# Mutations in a nanobody against Stappiaceae N-acetylglutamate synthase

Target, a GNAT-family N-acetylglutamate synthase from Stappiaceae (possibly one domain of it): MDLRRAVITDAQAIADLARDAYEHYIPVIKAVPQPMQADYAELIAADEVWLSGPSDQPDASLVLRLQPDHLLLWSIAVAPHRQGSGLGNHLLDFCFQRARDHQKPELRLFTNALMTSNQLWYQRRGFRETRREQIGDKLAVHMSAPVPEA

Starting nanobody, numbered sequentially along the chain: QVQLVETGGGLVQPGGSLRLSCTASGFPISRHPMYWVRQAPGKGLEWLSEIAKVLDLKSYADSVKGRFTISRDNAKNTLYLQMNSLQPDDTAVYFCAKPKYGYPIPLSDLAYWGQGTQVTVSS

Predicted complex (target, then binder):
Amino acid sequence: MDLRRAVITDAQAIADLARDAYEHYIPVIKAVPQPMQADYAELIAADEVWLSGPSDQPDASLVLRLQPDHLLLWSIAVAPHRQGSGLGNHLLDFCFQRARDHQKPELRLFTNALMTSNQLWYQRRGFRETRREQIGDKLAVHMSAPVPEA
Amino acid sequence: QVQLVETGGGLVQPGGSLRLSCTASGFPISRHPMYWVRQAPGKGLEWLSEIAKVLDLKSYADSVKGRFTISRDNAKNTLYLQMNSLQPDDTAVYFCAKPKYGYPIPLSDLAYWGQGTQVTVSS
Repeated sequence: MDLRRAVITDAQAIADLARDAYEHYIPVIKAVPQPMQADYAELIAADEVWLSGPSDQPDASLVLRLQPDHLLLWSIAVAPHRQGSGLGNHLLDFCFQRARDHQKPELRLFTNALMTSNQLWYQRRGFRETRREQIGDKLAVHMSAPVPEA
Repeated sequence: QVQLVETGGGLVQPGGSLRLSCTASGFPISRHPMYWVRQAPGKGLEWLSEIAKVLDLKSYADSVKGRFTISRDNAKNTLYLQMNSLQPDDTAVYFCAKPKYGYPIPLSDLAYWGQGTQVTVSS
């Protein structure tokens, strides 16, 4: 698995990937998931956006935001035909390595409270819930993991 | 350059209705999630409503659900908030907003909003 830094011309392909990976959550959470609402051209310009696979049909993407004391995993997407293949775990390992590369002691994320299988997956990877945030009729679960040294 | 201009505020009696408008320039509102927020005197920002860029799915804060309706007219590049059954607690400055990156968690990701329009609900 080789991740590469996204460029502006990748924005639409990453948006398509996010739609394919997340649209099934719409009836579950009764909202459009954040990765489907995002402006990927803006994210590519401002944040670390990574992708893997063919340029016109990437099979994975990450959006990582640098903060003073942590790395924020803002979005993770895996193409439906690659889900269950171990690619998601590989992407999380990459996120921890990026946090080490930036000397951040902590990796943080947030996810919708109704995405319970995602929360269990993060917990198995060392994340703990830190707080909940109500935004309208959506409930965000904030989670954090310590970043081990290499 | 992104601009948002809110209009349609004013004084209204309890139980009354108002329709707010938000005219956007510099971007097509059809391609972005759009939001209404308000700030009551001496209080922080309160998220009220979202219209998603996918399927125009609408969501509302519990405090306004059933009374407020978000909509947009893509041809006029204008977002609307229809406010019915207004109560004194609805008194606030109302803003429309566009996030810089998408979903506004945290609310600091709401990067573009206007000067707002005052809504006052009193006898």

All structures and effects described here were computational predictions, and none was confirmed by experiment.

Candidate 1 was Pro33Ser/Pro104Met. In the starting binder, Pro33 (CDR1) rested against target Gln37, and Pro104 (CDR3) grazed target Ile135. Computed binding went down. Ser33 hydrogen-bonded to Gln37, Met104 still only grazed Ile135, and binder Pro106 reached target Phe110. Binder Lys53 lost its backbone hydrogen bond to Gln37, a possible cost that could not be assigned to either mutation.

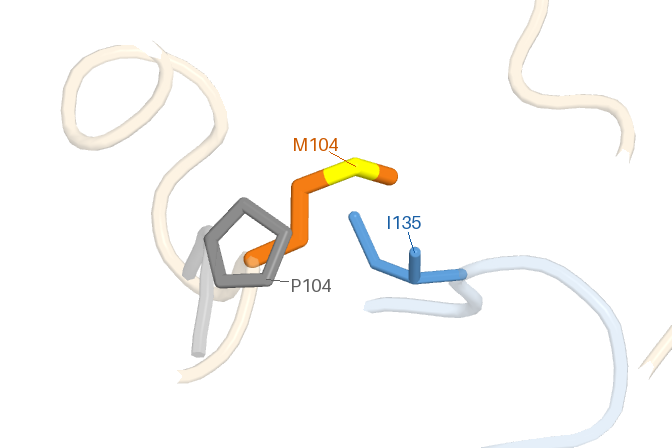
Pro104Met beside target Ile135, with the old side chain in gray, the new one in orange and the target in blue. In every panel, a dashed line is a polar contact in that particular model; the text follows the consensus of the predictions, so the two can differ.

Candidate 2, Ile105Val, shortened a CDR3 side chain that lay against target Ile135. The predicted loss was large. No reliable binding pose emerged, so contacts could not explain it, although the missing methyl group may have supported hydrophobic packing.

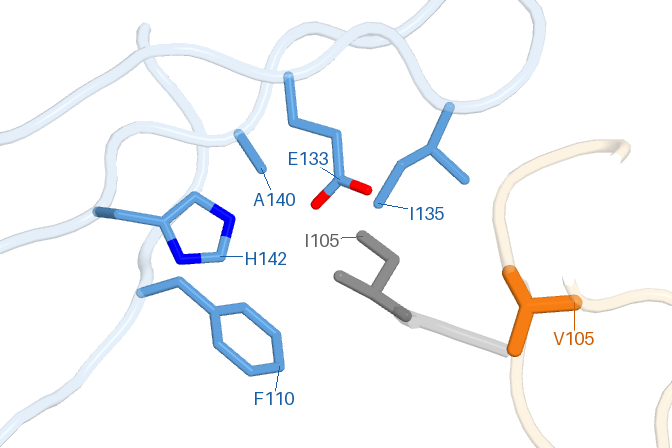
Ile105Val with target Phe110, Glu133, Ile135, Ala140 and His142.

Candidate 3, Leu57Tyr, replaced a CDR2 leucine that touched target Ala31 and Val32. It was predicted to be neutral and was not kept. Tyr57 retained both contacts, reached target Ile26 and Lys30, and hydrogen-bonded to the Lys30 backbone, while binder Ile105 met target Ala140. The ring apparently fitted, but its extra contacts brought no net benefit.

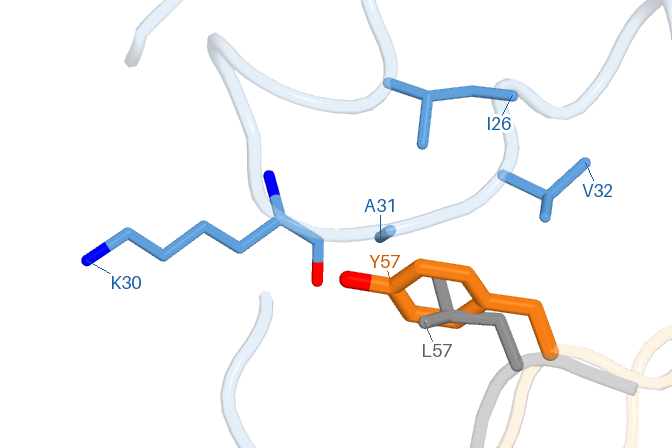
Leu57Tyr with target Ile26, Lys30, Ala31 and Val32.

Candidate 4 was Tyr35Trp/Ser59Thr. Tyr35 (CDR1) had no consistent target contact, and Ser59 (CDR2) brushed target Asp137 and Lys138. It was predicted to bind worse. Thr59 settled against Asp137, while Trp35 stayed off the target, leaving the decline unexplained by the contacts.

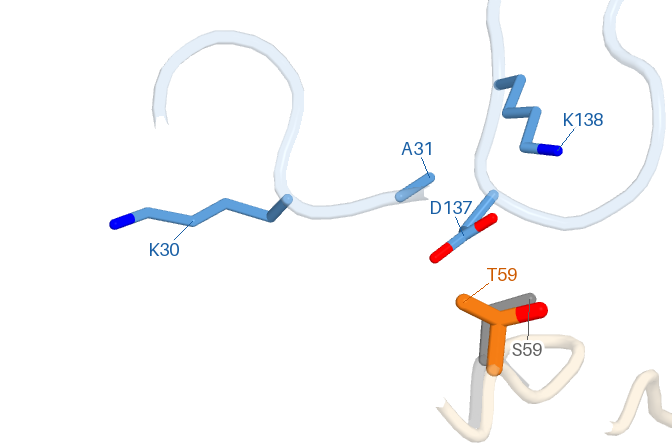
Ser59Thr with target Lys30, Ala31, Asp137 and Lys138.

Candidate 5 was Lys53Met/Lys100Glu. Lys53 (CDR2) lay along target Gln37 and hydrogen-bonded to it and to the Ala38 backbone, while Lys100 (CDR3) lightly touched target Asp39 and Glu42. Computed binding fell. Met53 kept the backbone bond to Gln37 but only leaned on Ala38, and Glu100 grazed target Arg65. The lost hydrogen bond, or negative charge near an acidic patch, may have outweighed a new salt bridge from binder Arg31 to target Asp39 and contact between binder Pro106 and target Glu133.

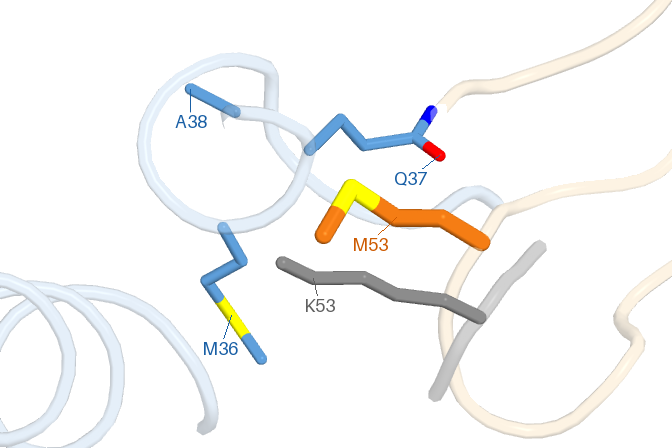
Lys53Met with target Met36, Gln37 and Ala38.

Candidate 6, Leu57Pro/Tyr103Ile, changed the leucine beside target Ala31 and Val32 and a CDR3 tyrosine resting on target Gln34. The pair was predicted to be strongly deleterious, and the complex could not be modelled with confidence. Proline may have distorted CDR2, or the aromatic ring may have been needed, but the two effects were not separated.

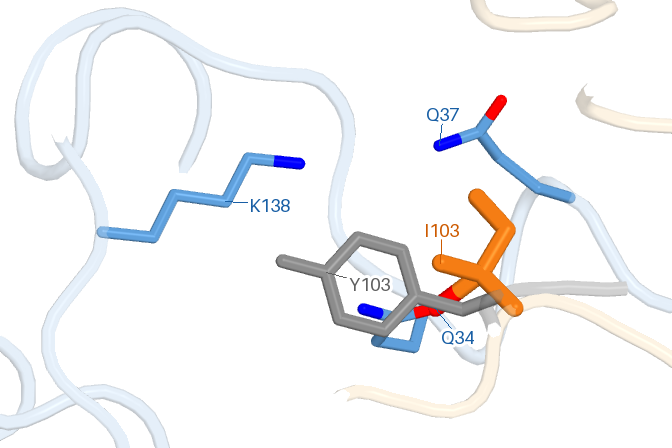
Tyr103Ile with target Gln34, Gln37 and Lys138.

Candidate 7, Pro33Leu/Lys100Glu, replaced the proline against target Gln37 and the lysine near target Asp39 and Glu42. Computed binding dropped sharply. Without a dependable pose, crowding by leucine and repulsion of glutamate remained only possible explanations.

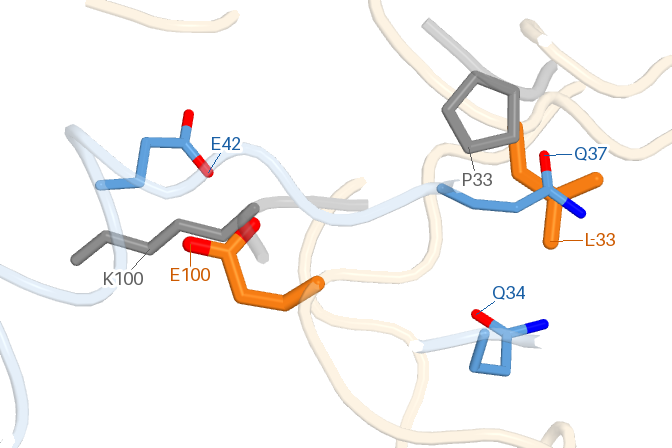
Pro33Leu/Lys100Glu with target Gln34, Gln37 and Glu42.

Candidate 8 was Tyr101Phe. This CDR3 tyrosine sat among target Glu42, Leu43, Ala46 and Arg65, with a backbone-to-backbone hydrogen bond to target Asp39. The mutation was predicted to be beneficial, and the candidate became the parent sequence. Phe101 preserved all these contacts, and binder Lys100 now rested on Glu42. The site probably suited a ring without a hydroxyl, which is costly to bury without a partner.

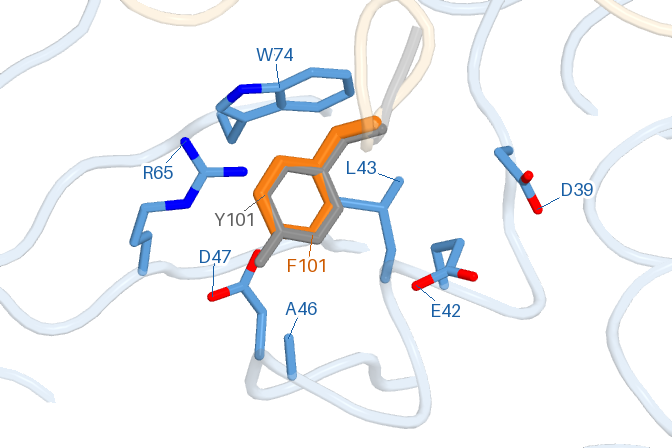
Tyr101Phe with target Asp39, Glu42, Leu43, Ala46, Arg65 and Trp74.

Candidate 9 was Val54Tyr/Lys100Arg. Val54 (CDR2) contacted target Val32 and Met36, and Lys100 lay against target Glu42. Computed binding went up, and both mutations entered the parent sequence. Tyr54 kept the valine's contacts, extended to target Arg19 and Ile26, and hydrogen-bonded to target Glu23. Arg100 formed a salt bridge with Glu42, and binder Leu57 traded target Ala31 for Ile26. Fuller packing and charge pairing could both have contributed.

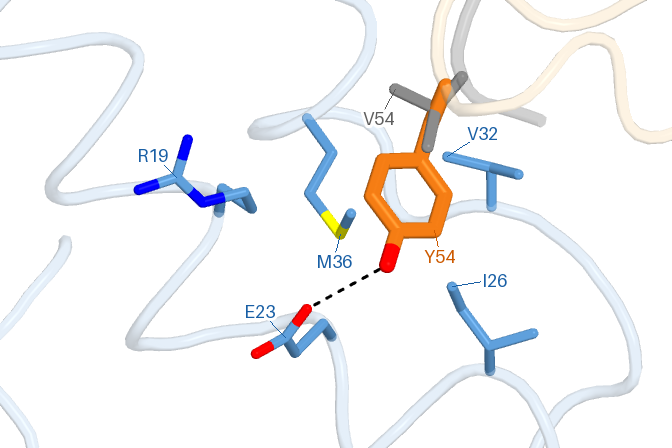
Val54Tyr with target Arg19, Glu23, Ile26, Val32 and Met36.

Candidate 10 was Phe101Val. In the parent sequence, Phe101 held the backbone bond to target Asp39 and nestled among target Glu42, Leu43, Ala46, Arg65 and Trp74. A large predicted loss followed. Val101 merely brushed Arg65, the pose shifted, binder Arg100 lost its salt bridge, and binder Tyr103 left target Gln34 and Lys138. Valine was probably too short to anchor CDR3 here.

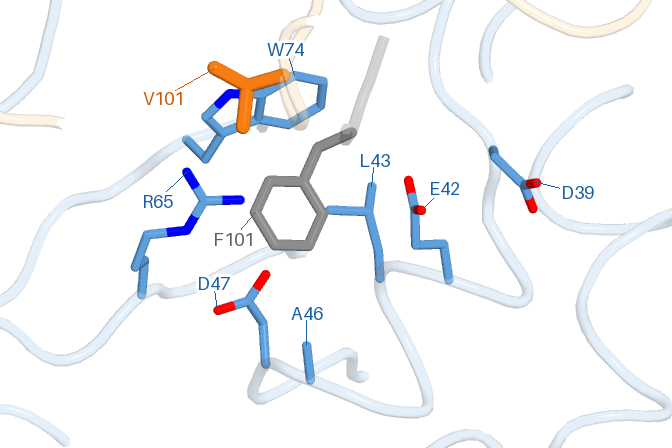
Phe101Val with target Asp39, Glu42, Leu43, Ala46, Arg65 and Trp74.

Candidate 11, Ala52Asn/Arg100Lys, altered a CDR2 alanine against target Val32 and the arginine paired with target Glu42. It was predicted to bind much worse. Asn52 still touched Val32, but Lys100 made no salt bridge. Hydrogen bonds from binder Lys53 and Tyr54 to target Gln37 and Glu23 disappeared, as did contact between binder Leu57 and target Ile26. Asparagine may have crowded CDR2, compounding the lost charge pair.

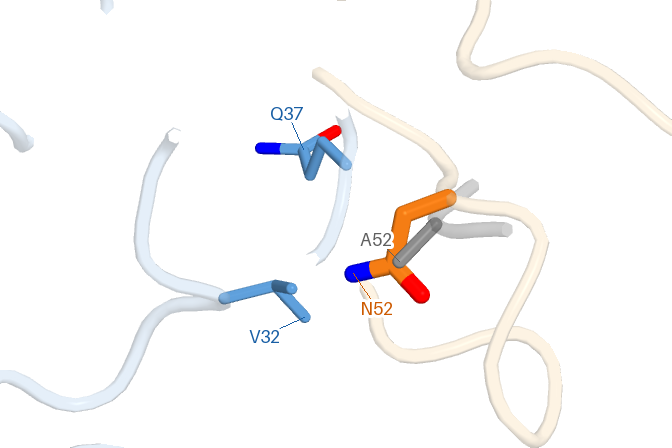
Ala52Asn with target Val32 and Gln37.

Candidate 12 was Leu57Met/Asp109Glu. Leu57 touched target Ile26 and Val32, and Asp109 (CDR3) formed a salt bridge with target Arg65. Computed binding declined. Both new residues kept these interactions and Met57 added target Ala31, so the contacts offered no explanation.

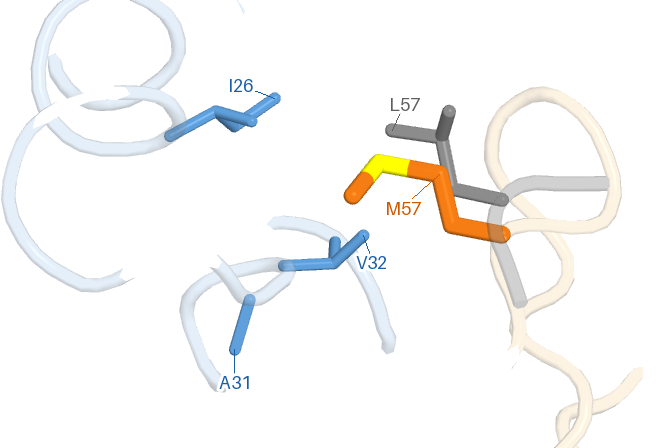
Leu57Met with target Ile26, Ala31 and Val32.

Candidate 13, Phe101Met/Pro106Glu, replaced the ring in the target's Leu43 pocket and a CDR3 proline with no persistent target contact. The predicted loss was large. Met101 retained target Leu43, Arg65 and Trp74 but gave up Glu42, Ala46 and the Asp39 backbone bond. Glu106 paired with target Arg131 and touched target Glu133, while binder Arg100 and Asp109 lost their salt bridges. A flexible chain may have substituted poorly for the ring, though Glu106 could also have displaced the loop.

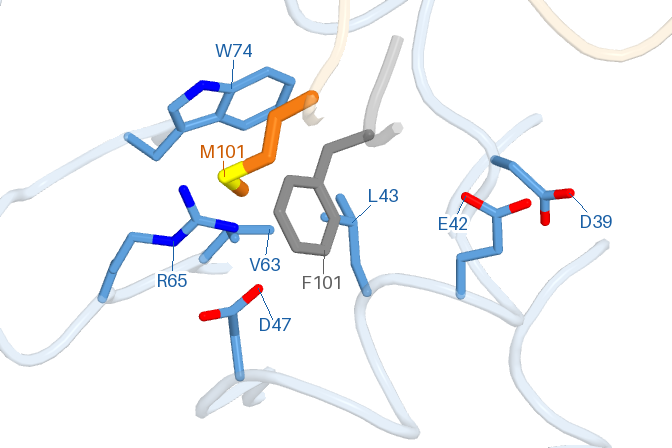
Phe101Met with target Asp39, Glu42, Leu43, Arg65 and Trp74.

Candidate 14 was Tyr103Trp/Leu107Met, both in CDR3. Tyr103 contacted target Gln34, Gln37 and Lys138, and Leu107 lay on target Ile135. Computed binding went down steeply. Trp103 gained a backbone hydrogen bond to Gln34 and reached target Ile135, Leu139 and Ala140, while Met107 made no lasting contact. The pose moved, pairing binder Lys98 with target Glu42 but breaking the bonds from binder Lys53 and Phe101 to the backbones of target Ala38 and Asp39. The larger ring may have pushed the binder out of position, though it was not tested alone.

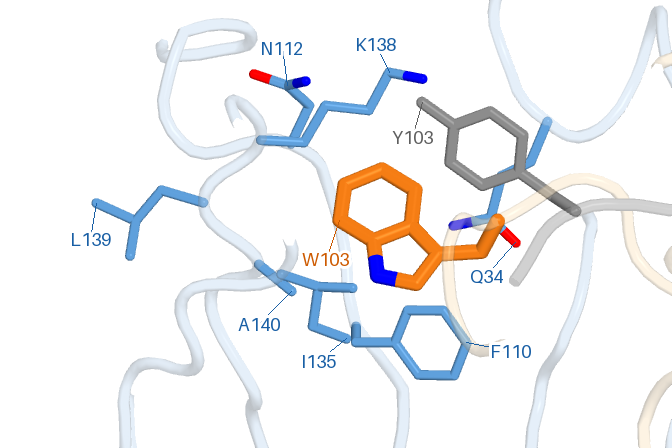
Tyr103Trp with target Gln34, Ile135, Lys138, Leu139 and Ala140.

Candidate 15, Pro104Met/Pro106Ser, replaced two CDR3 prolines, the first grazing target Ile135 and the second lacking a stable contact. It gave a predicted gain and became the parent sequence. Met104 packed against Ile135, Ser106 brushed target Glu133 and Ile135, and binder framework Lys65 formed a salt bridge with target Asp137. Binder Leu57, Ile105 and Asp109 lost their respective interactions with target Ile26, Ile135 and Arg65. Since Met104 had only grazed Ile135 in candidate 1, removing both prolines may have let the loop settle differently, although other positions also differed.

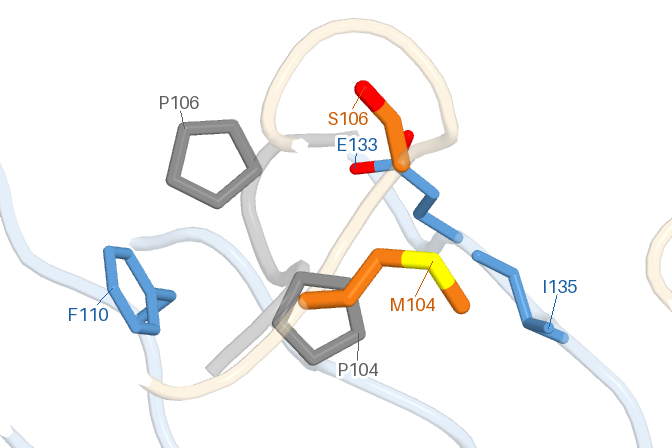
Pro104Met/Pro106Ser with target Phe110, Glu133 and Ile135.

Candidate 16 was Ser30Gly/Leu57Arg. Ser30 (CDR1) had no regular target contact, and Leu57 rested on target Val32. The pair was predicted to be strongly deleterious and yielded no trustworthy pose. A charge may have been unsuited to this hydrophobic patch, or glycine may have loosened CDR1.

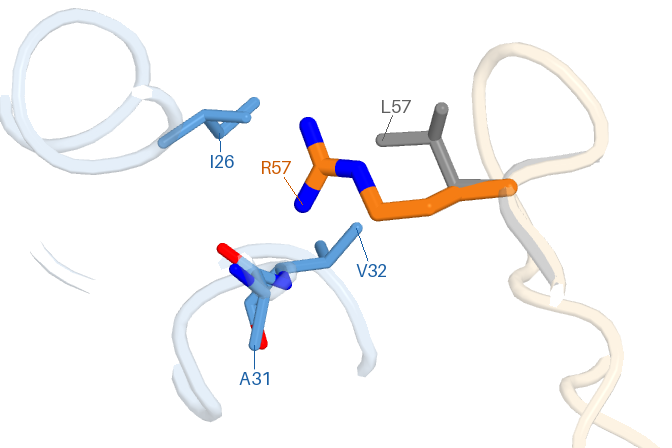
Leu57Arg laid onto the pose of the parent sequence, with target Ile26, Ala31 and Val32.

The best design overall was candidate 15, which carried Val54Tyr/Lys100Arg/Tyr101Phe/Pro104Met/Pro106Ser. It was predicted to bind far better than the starting nanobody, with a confidently modelled interface.

Final sequence: QVQLVETGGGLVQPGGSLRLSCTASGFPISRHPMYWVRQAPGKGLEWLSEIAKYLDLKSYADSVKGRFTISRDNAKNTLYLQMNSLQPDDTAVYFCAKPRFGYMISLSDLAYWGQGTQVTVSS

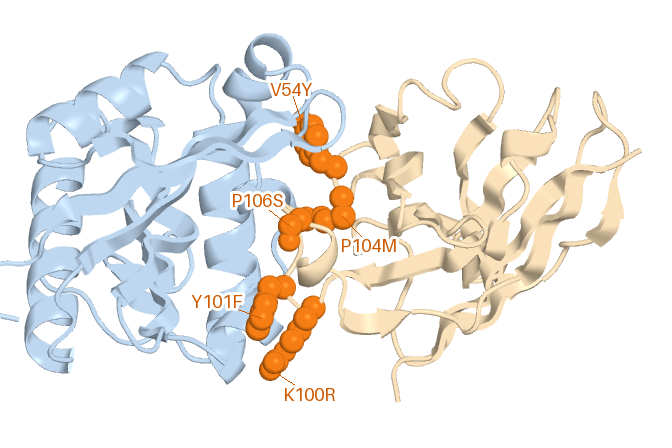
The final complex, with the target in pale blue, the binder in pale orange and the side chains that differ from the start as orange spheres.

The predictions favored a binder anchored by phenylalanine at 101, with its ring among target Glu42, Leu43, Ala46, Arg65 and Trp74 and its backbone bonded to target Asp39. As a pair, they favored tyrosine at 54, spanning the target's Ile26, Val32 and Met36 patch to reach Glu23, and arginine at 100, facing target Glu42. Methionine at 104, against target Ile135, was favored together with serine at 106. The best binder also retained Pro33 and Lys53 at target Gln37, small Ala52 and uncharged Leu57 at target Val32, Tyr103 at target Gln34, and Ile105 at target Phe110. Binder Trp47, Glu50 and Lys65 engaged the target stretch from Ile135 to Lys138 but were never varied.

The clearest changes to avoid were shortening binder position 101 or 105 to valine. On the weaker evidence of paired mutations, the predictions also disfavored proline or arginine at 57, glutamate at 100, methionine at 53 or 101, and bulkier residues at 33, 52 or 103. Added contacts alone did not ensure higher computed binding, and the gains came in designs that preserved the hydrogen bonds to target Gln37, Ala38 and Asp39.